Researcher: The target is a VapC family toxin of a type II toxin-antitoxin system from Opitutae, and the design is an 83-residue minibinder.

Target: MIAFDTNHLLRHVLDDDTKQCAHVHSLIESAESADEQIHLLDLVLMETCWVLQSGMDFDREGWCHVLDNLLQDPVFSFDDSGRLWKALDRYRKGKADFDDYLILGHSESIGAKLETFDKKLKKEL

Starting design: SKKEKKEERRLLLDIFIDILERFRKILTEALEELEEEERESGNEEEAARLIQRLAEFVRSMRDDLREEMRRAKEEFREALRKQ

In silico complex, binder last:
């Protein structure tokens, strides 16, 4: 099993017709043929969100669409897909940044109450 | 055109990945540090403080990255207009 770094995931998501995209596509085909998965770390998802929204002008719905598709694709594995689905649902309904919901989910998984100065997230707690 | 927009997006992505690579080492080290501290702490109050520190750090990094990408995008587009 391999893991994508953020460059590989961005090439996959943006499909920008480069040699790097062709290589990423071949990695996915190889994994599917071998009945193996490609792992997407929470850090990679967070960085991908940052680049898409800050650099490529994706809005909140744009990120939601990307993450939804990644979570539904059987070729990808995740640290905790259930926690990611919950973070996505909260992101759709809330006003905070996606990384805030990732961190909230992590704090909940270890039984810690998240203290925050972020006004948008605080209103949702 | 469609071809020109695709090329612009490709070039911008390369720029943004270079910016991100400079930030990634800091992010990776912070996450490794947090995991080690959580393993060593053994109590919920210490873990909660560590997570709060991570949240503040991540927010600061995101804001810095956002600003740097904004500036790079403006410079790139200005250079294209002059050609």
């Amino acid at each position: 099993m391999i893991a994508f770094d953020t460059n590989h995931l961005l090439r996959h998501v943006l499909d920008d017709d480069t040699k790097q995209c062709a290589h990423v596509h071949s990695l996915i085909e190889s994994a599917e043929s071998a009945d193996e998965q490609i792992h997407l770390l929470d850090l990679v998802l967070m960085e991908t969100c940052w680049v898409l929204q800050s650099g490529m002008d994706f809005d909140r719905e744009g990120w939601c669409h990307v993450l939804d598709n990644l979570l539904q694709d059987p070729v990808f594995s995740f640290d905790d897909s259930g926690r990611l689905w919950k973070a996505l649902d909260r992101y759709r309904k809330g006003k905070a940044d996606f990384d805030d919901y990732l961190i909230l989910g992590h704090s909940e998984s270890i039984g810690a109450k998240l203290e925050t100065f972020d006004k948008k997230l605080k209103k949702e707690l | 055109s469609k071809k020109e927009k695709k090329e612009e997006r490709r070039l911008l992505l390369d720029i943004f990945i270079d910016i991100l690579e400079r930030f990634r080492k800091i992010l990776t080290e912070a996450l490794e540090e947090l995991e080690e501290e959580e393993r060593e702490s053994g109590n919920e109050e210490e873990a909660a403080r560590l997570i709060q520190r991570l949240a503040e750090f991540v927010r600061s990094m995101r804001d810095d990255l956002r600003e740097e990408m904004r500036r790079a995008k403006e410079e790139f587009r200005e250079a294209l207009r002059k050609q």

How does the binder sit?

Modeller: It lays two helices against the target. The first runs past the target's R11, E47 and L43, while the second covers W50 and I103 and offers arginines to D97, D99, D100 and D118. Every structure and outcome here comes from a computer prediction, with no laboratory measurement behind it.

Researcher: What does L20W+L27I do? In the binder's first helix, L20 rests on the target's T6 and E47, and L27 on L43 and W50.

Modeller: It is predicted to impair binding severely, and no reliable pose emerges. Tryptophan may be too bulky for that spot, though isoleucine's branching could also spoil the fit.

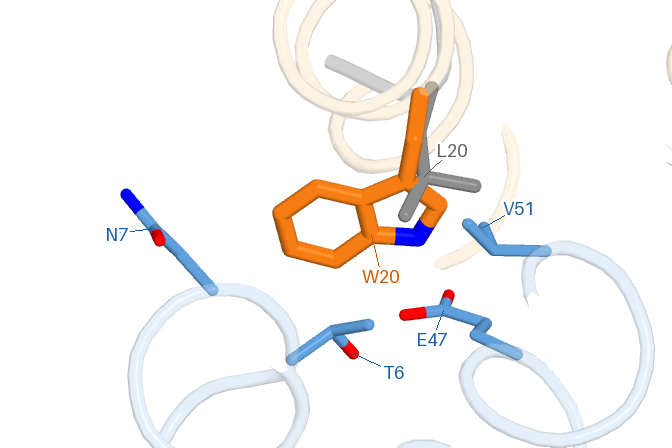
L20W near the target's T6, N7, E47 and V51, with the old side chain gray, the new one orange and target residues blue. Throughout, dashed lines are the polar contacts of just the one model drawn; the discussion ignores those that don't recur across predictions.

Researcher: And R59H+K73L? In the second helix, R59 forms salt bridges with the target's D100 and D118, and K73 with D57.

Modeller: This variant is predicted to bind far more weakly, again without a trustworthy placement. Both swaps remove a long, positive side chain facing aspartate, so lost charge pairing is a plausible cause.

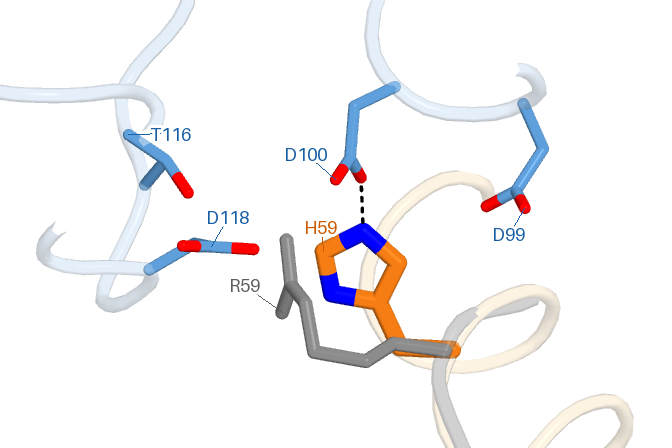
R59H beside the target's D99, D100, T116 and D118.

Researcher: What about L20V+R62K? Binder L20 meets T6 and E47, while R62 lies against the target's W50 and pairs with D97 and D99.

Modeller: The pair is predicted to impair binding. V20 trades the target's T6 for V51, and K62 keeps the arginine's partners. Binder R66 stops resting on S54, and E21 comes near the target's like-charged D5. Lysine may suit tryptophan and paired carboxylates less well than arginine's flat head, but the swaps aren't separated.

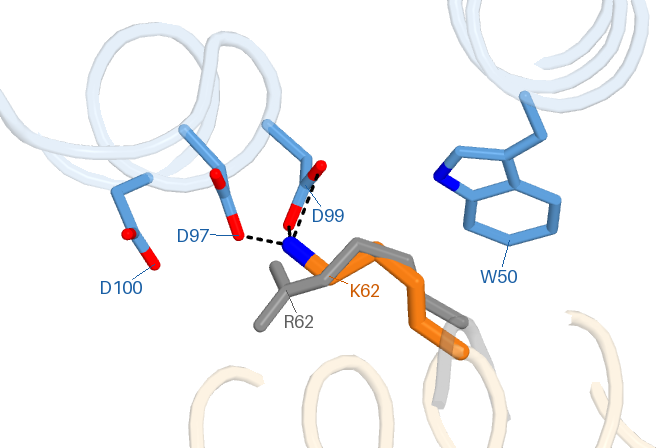
R62K with the target's W50, D97, D99 and D100.

Researcher: Suppose that same leucine swap comes as L20V+Q52R, where binder Q52 leans on the target's E115?

Modeller: Predicted binding is about unchanged. V20 again touches the target's E47 and V51, and R52 lies against E115 without forming a salt bridge. Valine looks tolerable here, which points toward R62K in the previous variant.

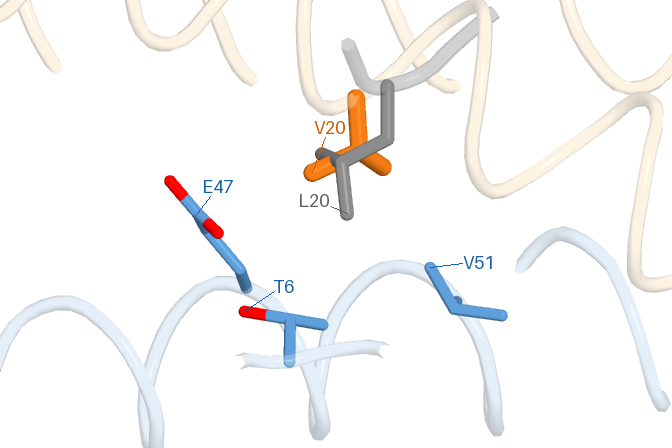
L20V among the target's T6, E47 and V51.

Researcher: How does R9E+L12Q fare? Binder R9 sits against the target's M56, which L12 only grazes.

Modeller: It is predicted to bind more weakly than the start. E9 hardly reaches M56, Q12 has no lasting contact, and binder L13 also loses M56. Shorter or more polar side chains probably cover the methionine less well.

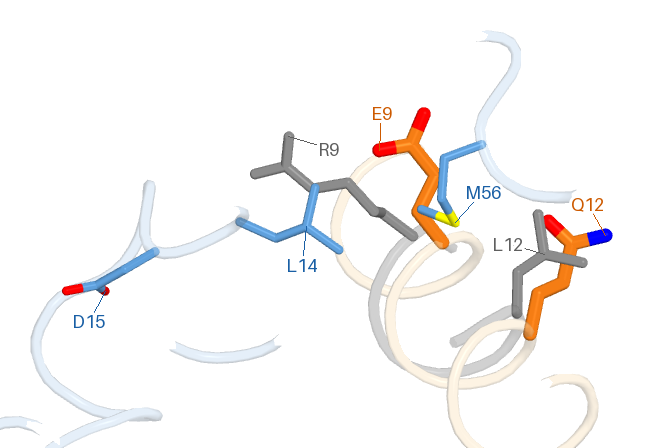
R9E+L12Q near the target's L14, D15 and M56.

Researcher: Take E44I+I51V, in the second helix. E44 just brushes the target's G111, and I51 contacts S107 and I110.

Modeller: This is predicted to improve binding, so both swaps carry forward into the best design so far. I44 settles on the target's G111 and A112, while binder V51 keeps S107 and gives up I110. A hydrophobic side chain may suit that loop better than glutamate, though neither swap appears alone.

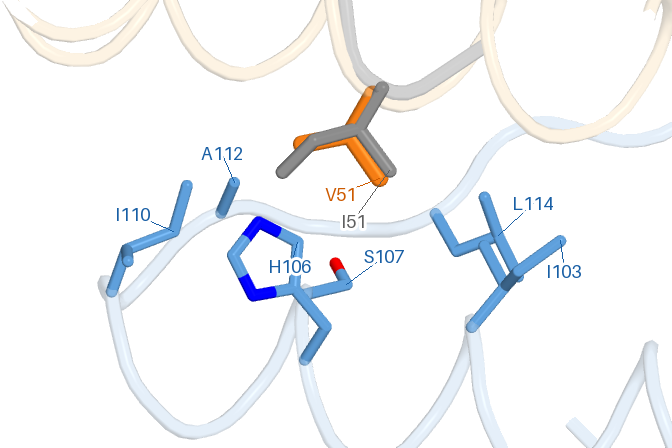
I51V with the target's I103, H106, S107 and I110.

Researcher: What happens when L20V+R24H is added? Binder L20 touches the target's T6 and E47, and R24 forms a salt bridge with E47.

Modeller: The variant is predicted to bind much more tightly and becomes the best design so far, with both swaps kept. V20 touches the target's T6, E47 and V51. H24 hydrogen-bonds to E47 and lies against L43. Binder Q52 and K73 gain hydrogen bonds to the backbone of E115 and S54, although L13 loses L10 and M56, and E21 nears D5. The more compact pair may let the helices seat better. Since L20V brought no gain earlier, histidine or the combination probably matters.

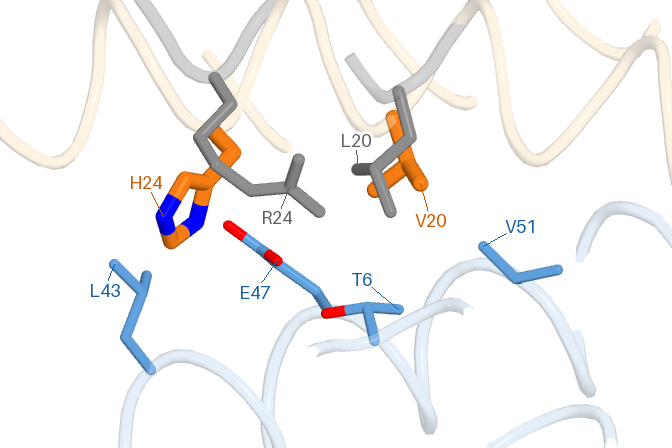
L20V+R24H beside the target's T6, L43, E47 and V51.

Researcher: And A48I+L65Y? Binder A48 skims the target's A112 and K113, and L65 rests on W50.

Modeller: Together they are predicted to impair binding sharply. I48 reaches A112, and Y65 touches the target's W50 and V51, but binder M69 loses that valine and E38 loses a hydrogen bond to H106. Either larger side chain could be nudging the binder out of position.

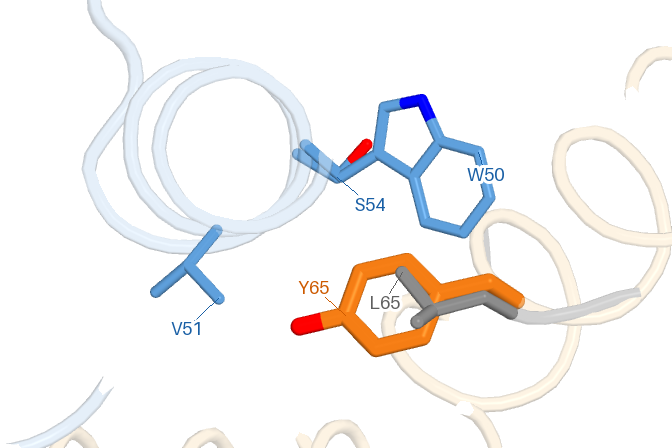
L65Y with the target's W50, V51 and S54.

Researcher: What of A47K+Q52S? Binder A47 is scarcely in contact with the target's I110, and Q52 lies on E115, hydrogen-bonding to its backbone.

Modeller: Binding is predicted to stay much the same, so neither is kept. K47 rests on I110, and S52 retains the backbone bond with less packing. Position 52 seems permissive, given that arginine was also tolerated.

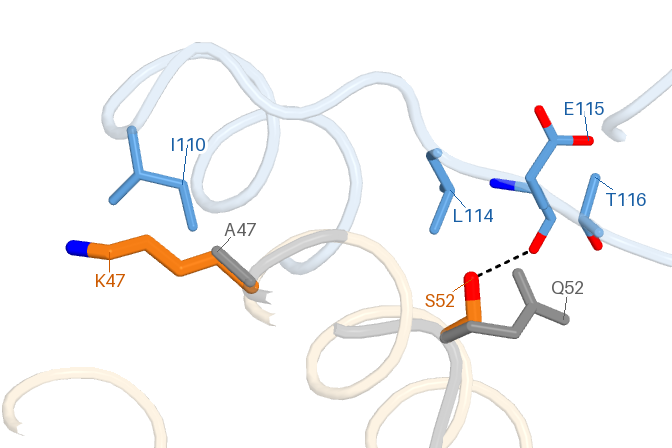
A47K+Q52S near the target's I110, L114, E115 and T116.

Researcher: Consider V58I+R66E. Binder V58 sits among the target's M46, W50, D99 and I103, while R66 touches S54 and pairs with D97.

Modeller: The prediction shows no real change. I58 keeps the same neighbours, and E66 hydrogen-bonds to S54 but has no bridge to D97. That bridge may be dispensable, or the new contacts may compensate.

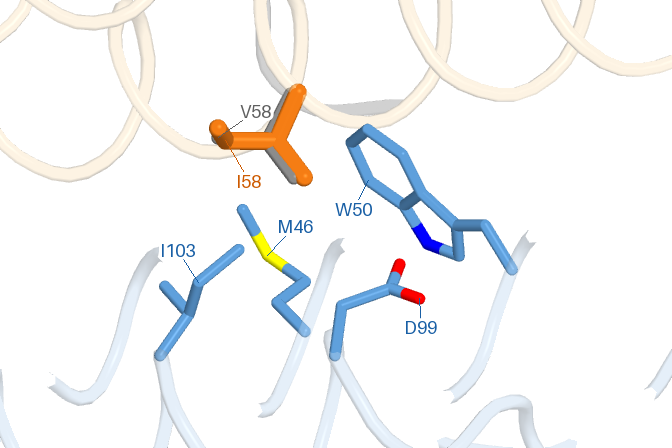
V58I amid the target's M46, W50, D99 and I103.

Researcher: How about A48S+M69L? Binder A48 lightly touches A112 and K113, and M69 covers the target's V51 and S54.

Modeller: Predicted binding holds level. S48 hydrogen-bonds to the backbone of K113, while L69 keeps only S54. Binder K73 loses its bond to S54 as R66 gains one, so gains and losses may cancel.

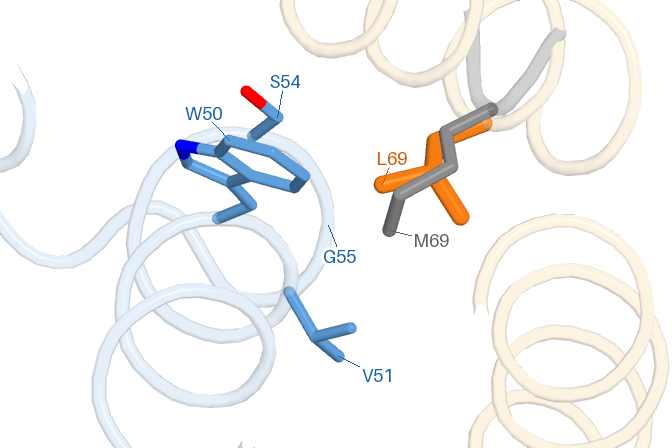
M69L beside the target's W50, V51, S54 and G55.

Researcher: In the first helix, what does R10E+L13Y do? R10 lies against the target's D17, and L13 against R11 and L14.

Modeller: It is predicted to bind about as well as the best design so far. Y13 hydrogen-bonds to the target's N7 and spreads over L10, R11, L14 and M56. E10 pairs with R11 but sits near the negative D16, and binder D14 loses its own bridge to R11. The salt bridge changes hands, and the broader contact brings no net gain.

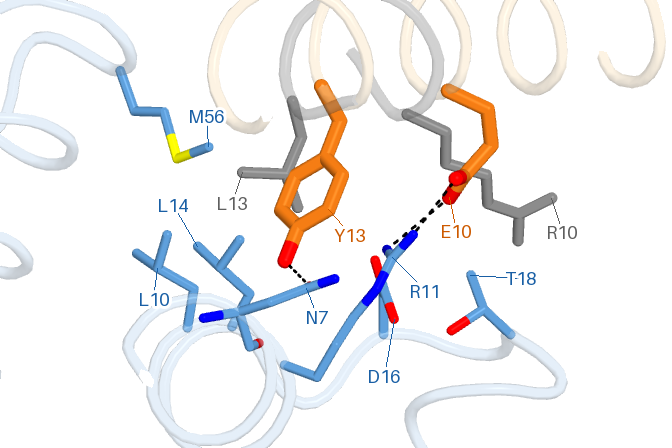
R10E+L13Y with the target's N7, L10, R11, L14, D16 and M56.

Researcher: And V58I+M69L together, with V58 in its pocket by the target's W50 and M69 on V51 and S54?

Modeller: This leaves predicted binding essentially where it was. Both new residues keep their predecessors' partners, suggesting that these sites accept similar aliphatic side chains.

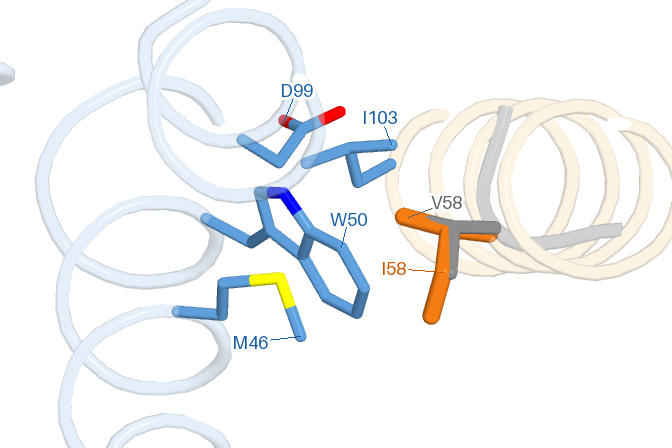
V58I against the target's M46, W50, D99 and I103.

Researcher: What follows from D14K+K73G? Binder D14 pairs with the target's R11, while K73 pairs with D57 and bonds to the backbone of S54.

Modeller: It is predicted to bind far more weakly, with no dependable pose. Lysine at 14 would face a positive arginine, and glycine at 73 removes the side chain and may loosen the helix. Either could be responsible.

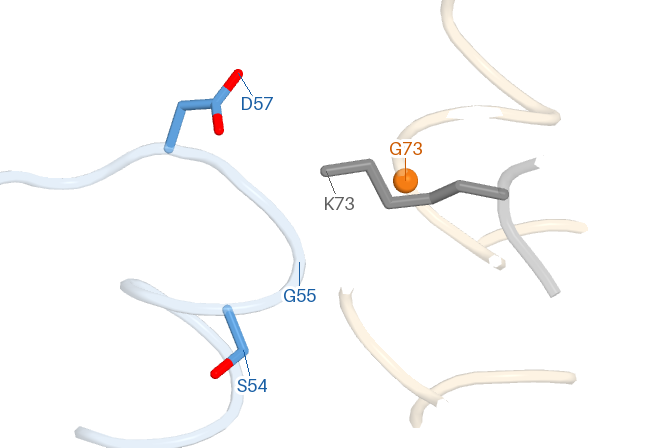
K73G near the target's S54, G55 and D57.

Researcher: What about F16L+E21L? Binder F16 rests on the target's G55 and M56, and E21 is close to the like-charged D5.

Modeller: No appreciable change in binding is predicted. L16 keeps both contacts, and L21 makes no steady one. The ring seems unnecessary, and the apparent repulsion may cost little.

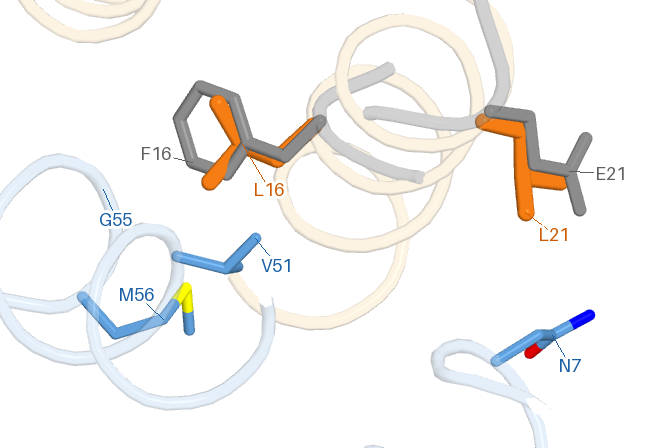
F16L+E21L near the target's N7, V51, G55 and M56.

Researcher: And H24G+R62F? Binder H24 touches the target's L43 and bonds to E47, while R62 lies on W50 and bridges D97 and D99.

Modeller: These swaps are predicted to impair binding greatly. G24 hardly meets E47, and F62 still touches W50 and D97 but forms no salt bridges. Binder L27 loses W50, L31 loses L43, and E38 loses H106. Two anchors appear to be removed at once, so their shares are unclear.

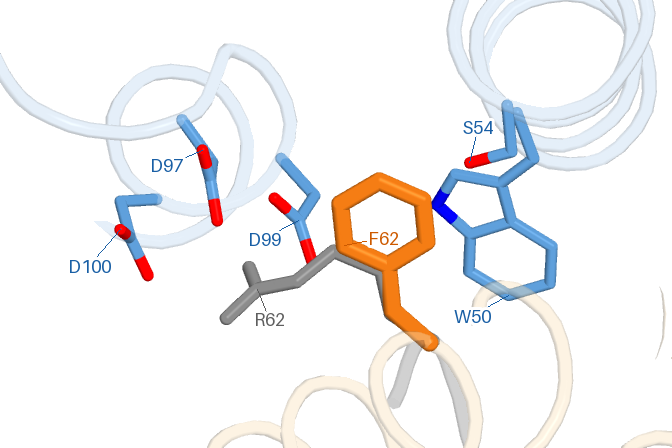
R62F with the target's W50, S54, D97, D99 and D100.

Researcher: Which design comes out best overall?

Modeller: The one carrying L20V+R24H+E44I+I51V. It has a confidently modelled interface and is predicted to bind much more tightly than the start.

Final design: SKKEKKEERRLLLDIFIDIVERFHKILTEALEELEEEERESGNIEEAARLVQRLAEFVRSMRDDLREEMRRAKEEFREALRKQ

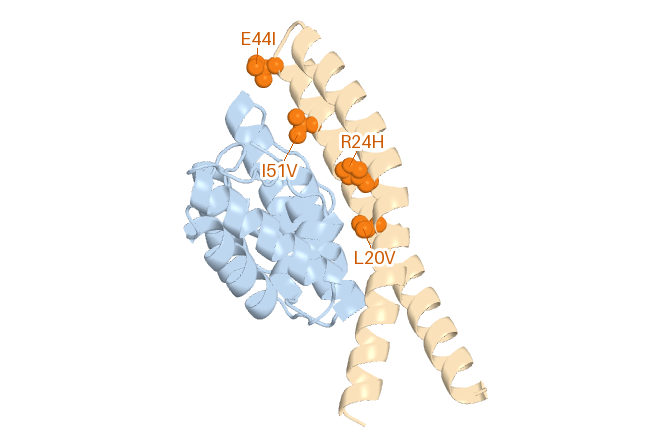
The whole final complex, with the target pale blue, the binder pale orange and side chains that differ from the start as orange spheres.

Researcher: What does this target want from a binder?

Modeller: The predictions favor aliphatic side chains at binder positions 27, 58 and 65 around the target's W50, and compact V20 with hydrogen-bonding H24 beside E47. They also favor I44 with V51 by the target's S107 to A112 stretch, and continued cover for M56. Charges should complement the surface: binder R59, R62 and K73 face aspartates, and an acidic residue faces the target's R11. Binder positions 16, 52, 66 and 69 allow some variation.

The predictions argue against extra bulk at binder positions 20, 48 and 65, glycine at 24 or 73, and loss of those charge pairs. Because the swaps came in pairs, these warnings are inferences about each position.